The target was a Pcc1-like subunit of the KEOPS complex from the archaeal family Haloarculaceae. Its site combined strand residues, adjoining loops and a short stretch of helix, offering nonpolar side chains, charges and accessible backbone groups.

Target sequence: MSLTATPTVDATASVSLRVPRGESGDLETGAAAVLAGVDAVDAVTIDRVTGVDPTWTDIRVDASVEVTATVDGEDRASTLQTELEDGFGVVAVDGLVLAESAEGGRRDETPQ

Starting 68-residue minibinder: SYYKALGLTKREVKEIAKNPNDIFDFSERKVKEELGDGGSEEERMRAFKRNFMMFLRAIEEVKEEEAQ

Structure prediction before any mutation:
Amino acid sequence: MSLTATPTVDATASVSLRVPRGESGDLETGAAAVLAGVDAVDAVTIDRVTGVDPTWTDIRVDASVEVTATVDGEDRASTLQTELEDGFGVVAVDGLVLAESAEGGRRDETPQ
Amino acid sequence: SYYKALGLTKREVKEIAKNPNDIFDFSERKVKEELGDGGSEEERMRAFKRNFMMFLRAIEEVKEEEAQ
């Protein structure tokens, strides 16, 4: 039981994963399971599979993902990236961006 | 049709897709059908990857048909 309001963050990232043979479900389900195996991760959505390279023993999957995770500390983005990179089957994490500060208000963006 | 090219029915695609290990087994069987015990390691891996990727496309084909 947790009594603290632990910091939950939402993030997007590009990942490279090894999905072992024997994971149940389709490829997206197997990829999500790899990320969900990381202790900090509470939820995973595979937005798009961008690359697939099967080998005899696993499938190398590149994907853009959304994760919800429980991390704390001063630099939660760096902490989350490290937690993900240390996950079994996680080969790389690139472009991780936290969305925790997104609120329902409008944003005034300057056109480029 | 991808699943027809693999020699499968839509039902067989769905059954195999339930377990990713079955996809590996299917792809290995296709390599044995095409190359027997022959072929270089590179040739066998290329055939394995091709059949595996065709099966993944067959899964998407079946999903699209069921979404209609």

All structures and binding outcomes described here were computed rather than measured.

In the starting model, the binder engaged the target through its third and fourth helices. Helix 3 laid Phe24 against target Arg21 and the stretch from Trp56 to Ile59, while its Asp25 and Glu28 paired with that arginine. Helix 4 covered the region around target Pro54 with Met45, Phe48, Lys49, Phe52 and Met53. Each round was built on and compared with the reference, the best design up to that point.

## Round 1: Positions 19 and 24

Asn19Asp/Phe24Tyr was predicted to be deleterious. Binder Asn19, in a loop, had no stable target contact, whereas Phe24 lay among target Arg21, Trp56 and Ile59. The variant could not be placed reliably on the target, so the effects of the new charge and the new hydroxyl remained unresolved. The starting design stayed the reference.

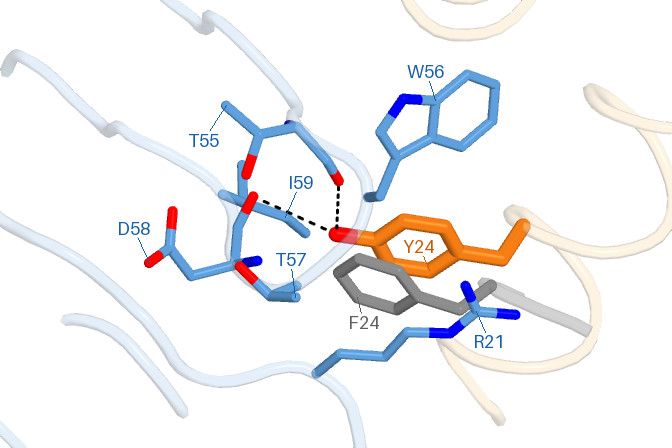
Phe24Tyr is shown near target Arg21, Trp56 and Ile59, with the old side chain gray, the new one orange and target residues blue. Here and below, any dashes link polar atoms that lie close in one sampled model; the description keeps to bonds found in a majority of the models.

## Round 2: The phenylalanines of helix 4

The prediction for Phe48Tyr/Phe52His was strongly deleterious. Both original rings rested on target Pro54, with Phe48 also reaching Thr55 and Trp56, and Phe52 reaching Ile59. No dependable complex emerged, but more polar rings may have suited this largely nonpolar surface poorly.

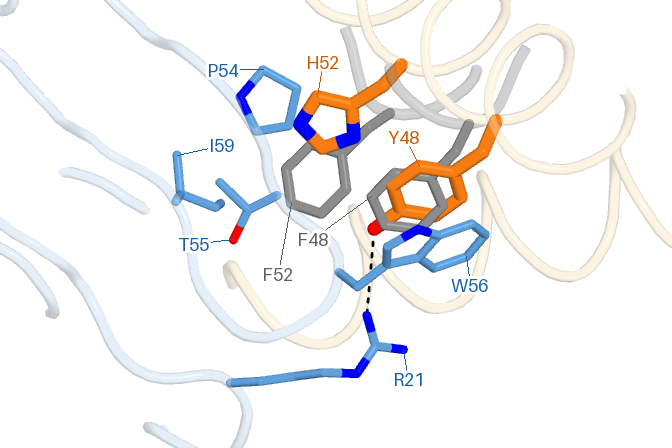
Phe48Tyr/Phe52His beside target Pro54, Trp56 and Ile59.

## Round 3: Positions 44 and 48

Arg44Val/Phe48Ser was predicted to be highly deleterious. Both original helix 4 residues lay against target Trp56. Shorter side chains would plausibly leave its indole ring less covered, although the variant's placement was too uncertain to show this.

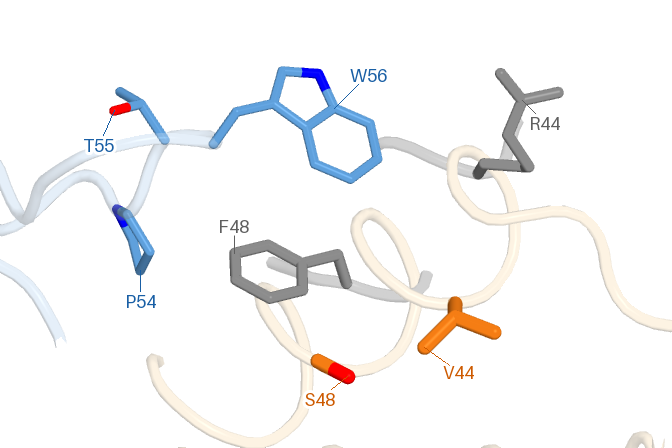
Arg44Val/Phe48Ser with target Pro54, Thr55 and Trp56.

## Round 4: Positions 20 and 53

Pro20Ile/Met53Gln was predicted to be strongly beneficial and became the reference. In helix 3, Pro20 had touched target Glu23 and Ser24. Isoleucine instead nestled against Arg21, Asp26 and Leu27 and formed a main-chain hydrogen bond with target Gly25. Unlike proline, it has an amide hydrogen to donate, which may have enabled this pairing.

In helix 4, Gln53 exchanged methionine's packing on target Val52 and Pro54 for a hydrogen bond to the Val52 backbone. Binder Lys18 and Lys49 also gained bonds to the target backbone, at Asp26 and Pro54 respectively. Neither substitution could be credited alone.

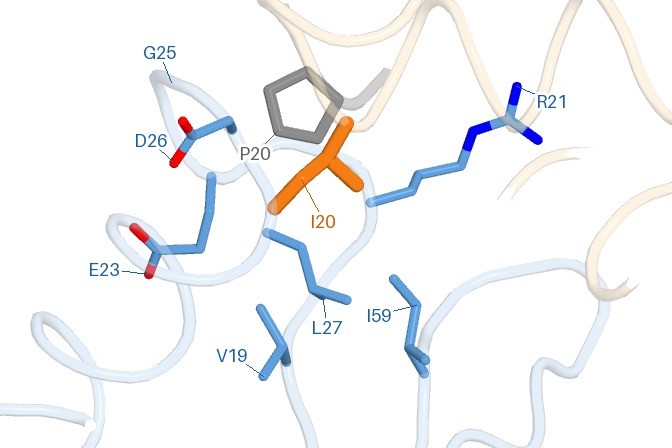
Pro20Ile among target Arg21, Gly25, Asp26 and Leu27.

## Round 5: Positions 20, 44 and 45

A strongly deleterious effect was predicted for Ile20Val/Arg44Lys/Met45Arg. Valine shortened the side chain that had reached target Leu27, lysine altered a neighbor of target Trp56, and arginine put a charge where Met45 had covered Thr55 and Trp56. Without a reliable model, these possible costs could not be assessed.

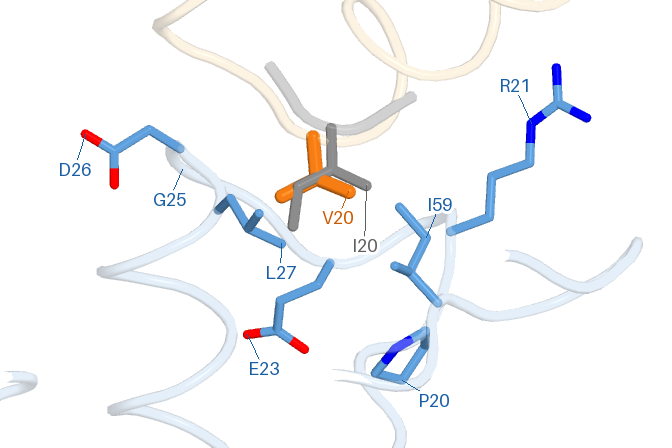
Ile20Val near target Arg21, Asp26 and Leu27.

## Round 6: Positions 20 and 41

Ile20Met/Glu41Ile was markedly deleterious in the prediction. Met20 kept the backbone bond to target Gly25 and the contact with Leu27, but traded Arg21 and Asp26 for Val19 and Glu23. In helix 4, Glu41 had hydrogen-bonded to target Trp56, which isoleucine merely grazed. Binder Phe24 also lost contact with Trp56 and Thr57, suggesting a wider loosening.

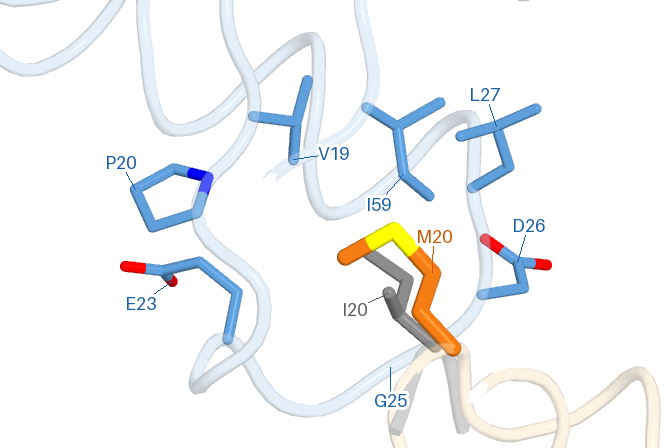
Ile20Met with target Val19, Glu23, Gly25 and Leu27.

## Round 7: Along helix 3

Phe24Trp/Asp25Met/Glu28His was predicted to be strongly deleterious. Trp24 retained target Arg21 and Trp56 and bonded to the Thr55 backbone, but gave up Thr57 through Ile59. Met25 found no lasting partner, and His28 leaned on target Trp56. The loss of the salt bridges to Arg21 may have outweighed the new contacts.

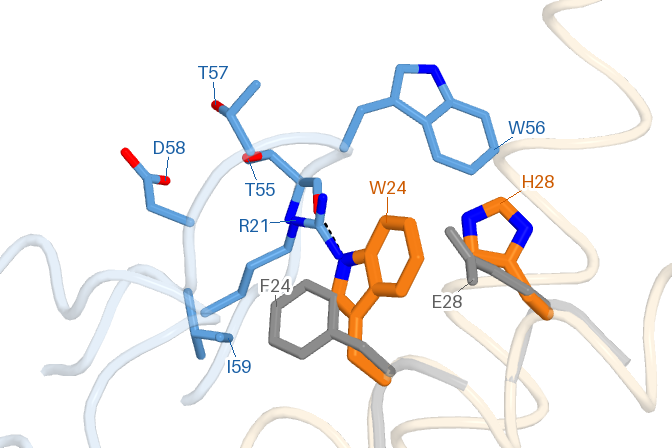
Phe24Trp/Glu28His beside target Arg21, Thr55 and Trp56.

## Round 8: Positions 24, 56 and 60

Phe24Tyr/Leu56Ile/Glu60Gln was predicted to be beneficial, and all three substitutions entered the reference. Tyr24 kept the ring contacts with target Arg21, Trp56 and Ile59 and added hydrogen bonds to the backbone of Thr55 and Asp58, as a hydroxyl-bearing ring can. In helix 4, Ile56 retained target Val52 but lost Leu27, while Gln60 bonded to the target Val49 backbone where glutamate had made no lasting contact.

Phe24Tyr had also been part of the deleterious pair in round 1. Its value may have depended on context, or its companions may have decided either outcome.

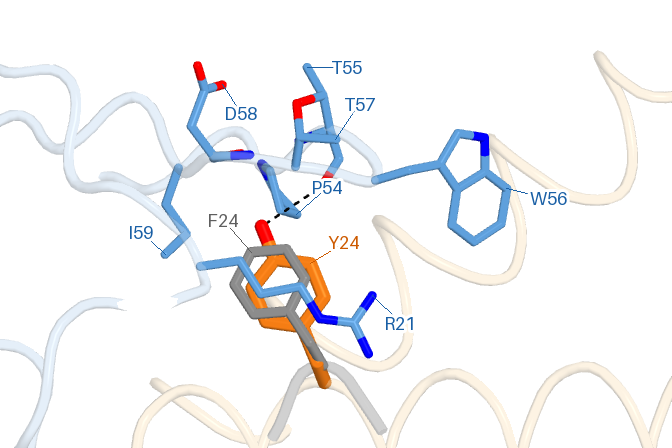
Phe24Tyr among target Arg21, Thr55, Trp56, Asp58 and Ile59.

## Round 9: Positions 20 and 24

Ile20Pro/Tyr24Phe, which restored two starting residues, was predicted to be highly deleterious. No trustworthy placement was obtained. The pair removed an amide hydrogen and a hydroxyl, groups that had probably supported the bonds to target Gly25, Thr55 and Asp58.

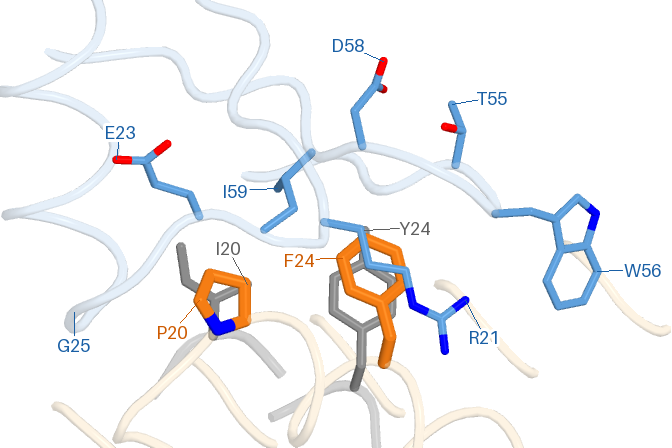
Ile20Pro/Tyr24Phe with target Arg21, Gly25, Thr55 and Asp58.

## Round 10: Positions 24, 28 and 53

For Tyr24Val/Glu28Thr/Gln53Phe, the predicted effect was severely deleterious. The substitutions removed the ring beside target Trp56, a charge paired with Arg21 and the amide bonded to the Val52 backbone. Any of these could have mattered, and the new contacts could not be established.

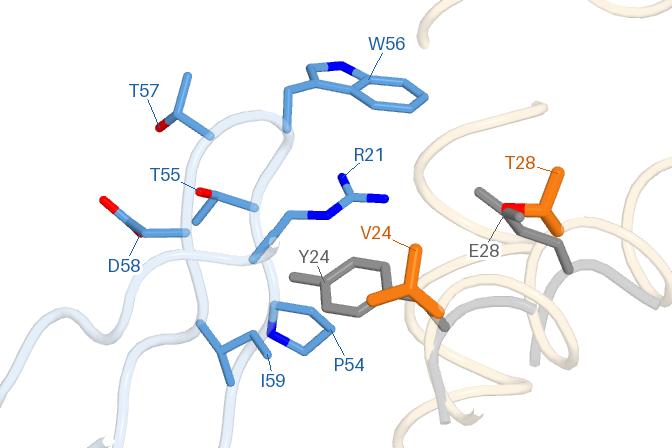
Tyr24Val/Glu28Thr near target Arg21, Trp56 and Ile59.

## Round 11: Positions 45 and 52

Met45Ile/Phe52Tyr was predicted to be strongly deleterious. Met45 had lain along target Thr55 and Trp56, and Phe52 against target Val52, Pro54 and Ile59. A branched chain may have fitted poorly, or the hydroxyl may have lacked a partner in this nonpolar patch. The complex was too uncertain to tell.

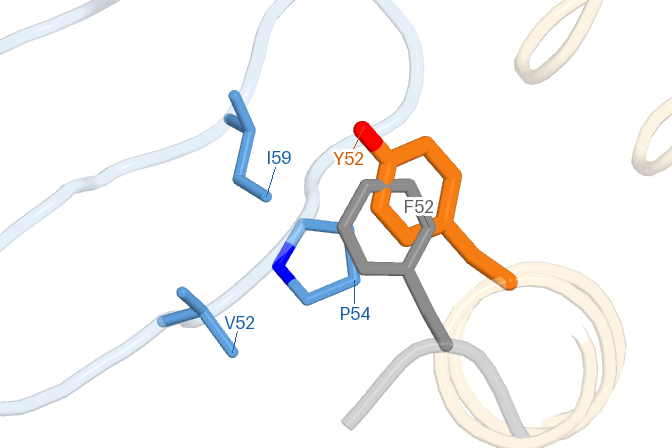
Phe52Tyr beside target Val52, Pro54 and Ile59.

## Round 12: Basic residues of helix 4

A large deleterious effect was predicted for Arg44Lys/Lys49Gly. Lys44 settled against target Trp56, which arginine had only brushed in the reference. Gly49, however, lost the salt bridge to target Asp53 and the bond to the Pro54 backbone, and scarcely reached that proline. These losses, with glycine's low helix propensity, offered the likelier explanation.

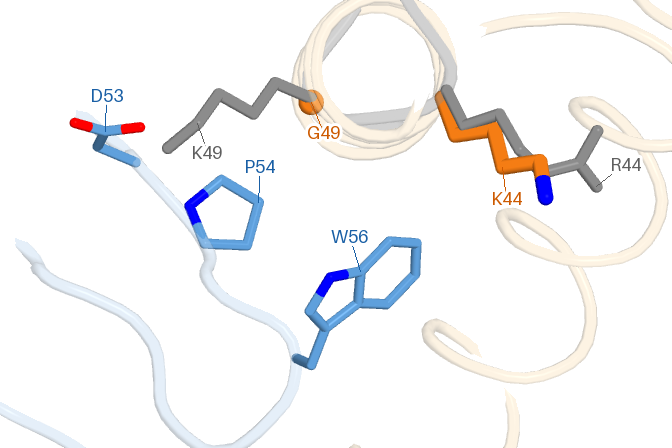
Arg44Lys/Lys49Gly with target Asp53, Pro54 and Trp56.

## Round 13: Positions 16, 20 and 30

Ile16Leu/Ile20His/Lys30Arg was predicted to be markedly deleterious. Binder positions 16 and 30 had no persistent target contact before or after. His20 bonded to the backbone of target Pro20 and Gly25 but gave up isoleucine's packing on Arg21 and Asp26, and binder Asn21 switched its hydrogen bond from Arg21 to the Glu23 backbone. The added polar contacts apparently did not compensate.

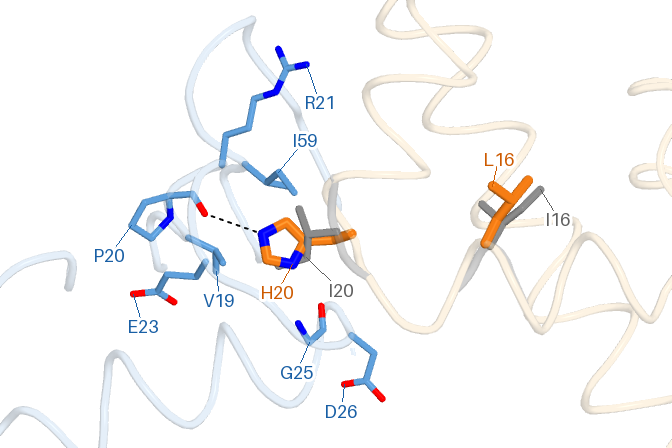
Ile16Leu/Ile20His with target Pro20, Arg21, Glu23 and Gly25.

## Round 14: Positions 24 and 49

The prediction for Tyr24Ala/Lys49Met was strongly deleterious. Alanine lacked the ring that had met target Arg21, Trp56 and Ile59, and methionine lacked the charge that had paired with Asp53. Both were plausible costs, though no reliable binding geometry was found.

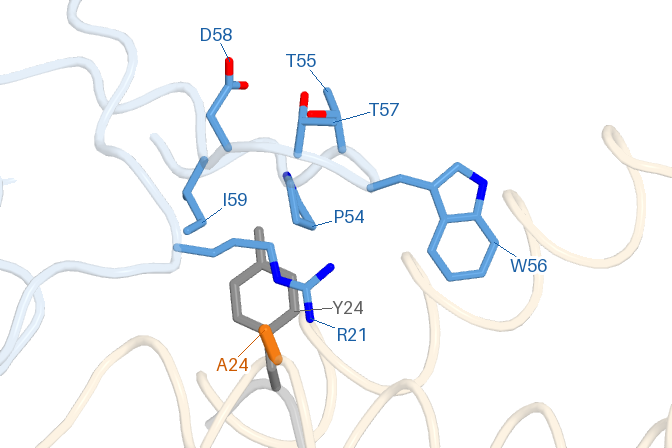
Tyr24Ala near target Arg21, Trp56 and Ile59.

## Round 15: Positions 17, 24 and 53

Ala17Gly/Tyr24Trp/Gln53Glu was predicted to be highly deleterious. Position 17, in helix 2, still only skimmed target Asp26. Trp24 rested on target Arg21 and Pro54 without tyrosine's backbone bonds, and Glu53 touched Val52 without glutamine's. The salt bridges to Arg21 also disappeared, suggesting a rearrangement that a new pairing of binder Glu64 with target Arg48 could not offset.

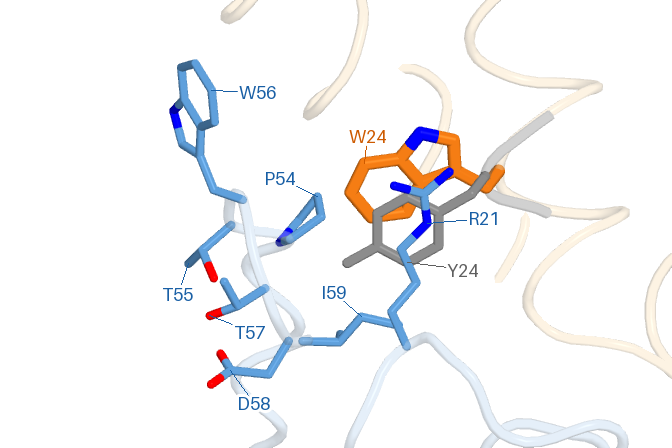
Tyr24Trp among target Arg21, Pro54, Thr55 and Asp58.

## Round 16: Positions 18, 24 and 28

Lys18Tyr/Tyr24His/Glu28Asp had a strongly deleterious predicted effect. Tyr18, in helix 2, preserved the main-chain bond to target Asp26. His24 retained only target Arg21, and Asp28 lost the salt bridge to it. Histidine and aspartate may have been too short, despite conserving aromaticity and charge respectively.

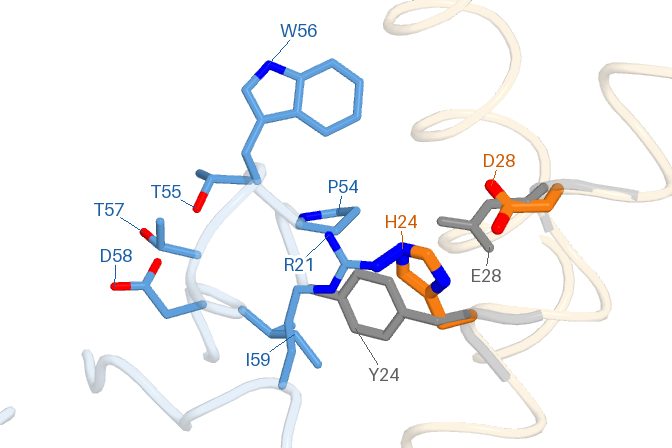
Tyr24His/Glu28Asp beside target Arg21, Trp56 and Ile59.

## Round 17: Positions 20 and 48

Ile20Thr/Phe48Ile was predicted to be severely deleterious. Thr20 kept the bond to target Gly25 and added one to the Gly22 backbone, but left Arg21. Ile48 maintained neither target Pro54 nor Trp56, perhaps for want of a broad ring. Binder Tyr24 also lost Trp56, and the salt bridges to Arg21 opened.

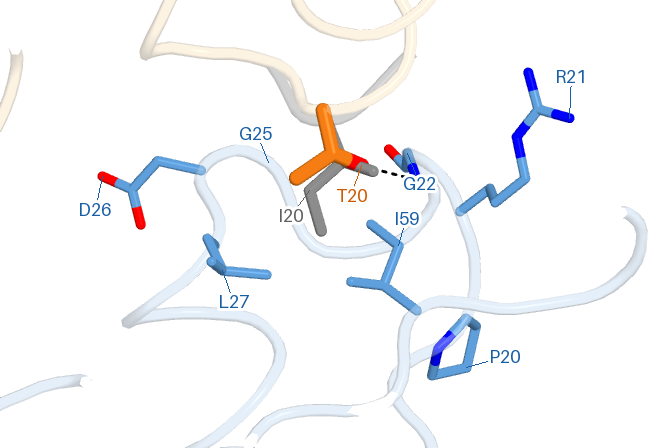
Ile20Thr with target Arg21, Gly22, Gly25 and Leu27.

## Round 18: Positions 22, 24 and 56

Asp22Phe/Tyr24Thr/Ile56Leu was strongly deleterious in the prediction. Binder position 22 remained without a stable partner, and Leu56 kept target Val52. Thr24 touched only target Arg21, which lost its links to binder Asn21 and Asp25, while Lys49 lost its bond to the target Pro54 backbone. The missing ring was a likely contributor, though it was not tested alone.

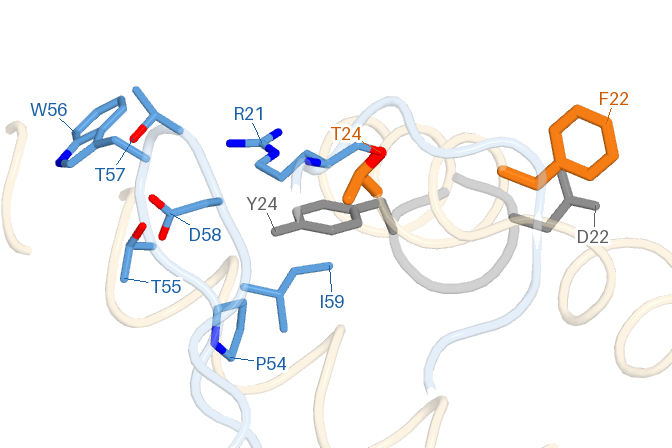
Asp22Phe/Tyr24Thr with target Arg21, Trp56 and Ile59.

## The resulting design

The best design was the reference from round 8, carrying Pro20Ile/Phe24Tyr/Met53Gln/Leu56Ile/Glu60Gln. Together these substitutions were predicted to be strongly beneficial relative to the start, and the interface was modelled with confidence.

Final sequence: SYYKALGLTKREVKEIAKNINDIYDFSERKVKEELGDGGSEEERMRAFKRNFQMFIRAIQEVKEEEAQ

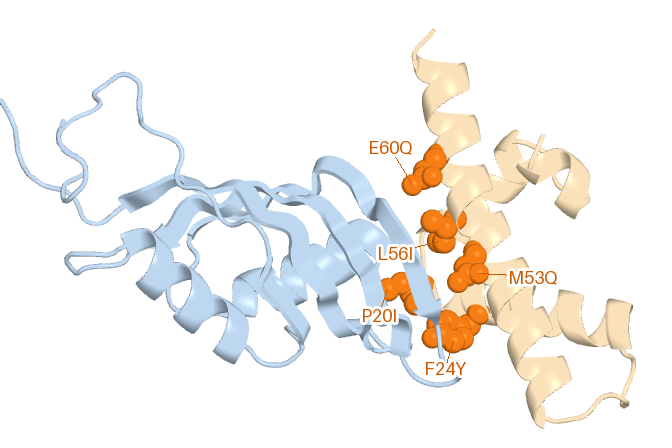
The final complex, with the target pale blue, the binder pale orange and side chains that differ from the start as orange spheres.

## What the predictions favored

Because substitutions always came in groups, preferences at single positions remained inferences. On binder helix 3, the predictions favored isoleucine at 20, combining nonpolar packing with a main-chain bond to target Gly25, and tyrosine at 24, combining ring contacts with bonds to the target backbone. Asn21, Asp25 and Glu28 supplied polar and acidic partners for target Arg21.

On helix 4, they favored nonpolar Met45, Phe48 and Phe52 over the surface around target Pro54 and Trp56. Around these, Glu41 bonded to target Trp56, Ile56 packed against target Val52, and Lys49 and Lys63 paired with target Asp53 and Glu28 respectively. Neutral amides at binder positions 53 and 60 engaged the target's strand backbone, and both beneficial rounds added hydrogen bonds to the target's main chain.

The predictions disfavored variants that replaced Ile20 or Tyr24, even with similar residues, removed or shortened the acids facing target Arg21, or took the charge from Lys49. The same held for those that shrank Phe48 or made the helix 4 phenylalanines more polar. New hydrogen bonds did not rescue designs that gave up established contacts with target Arg21.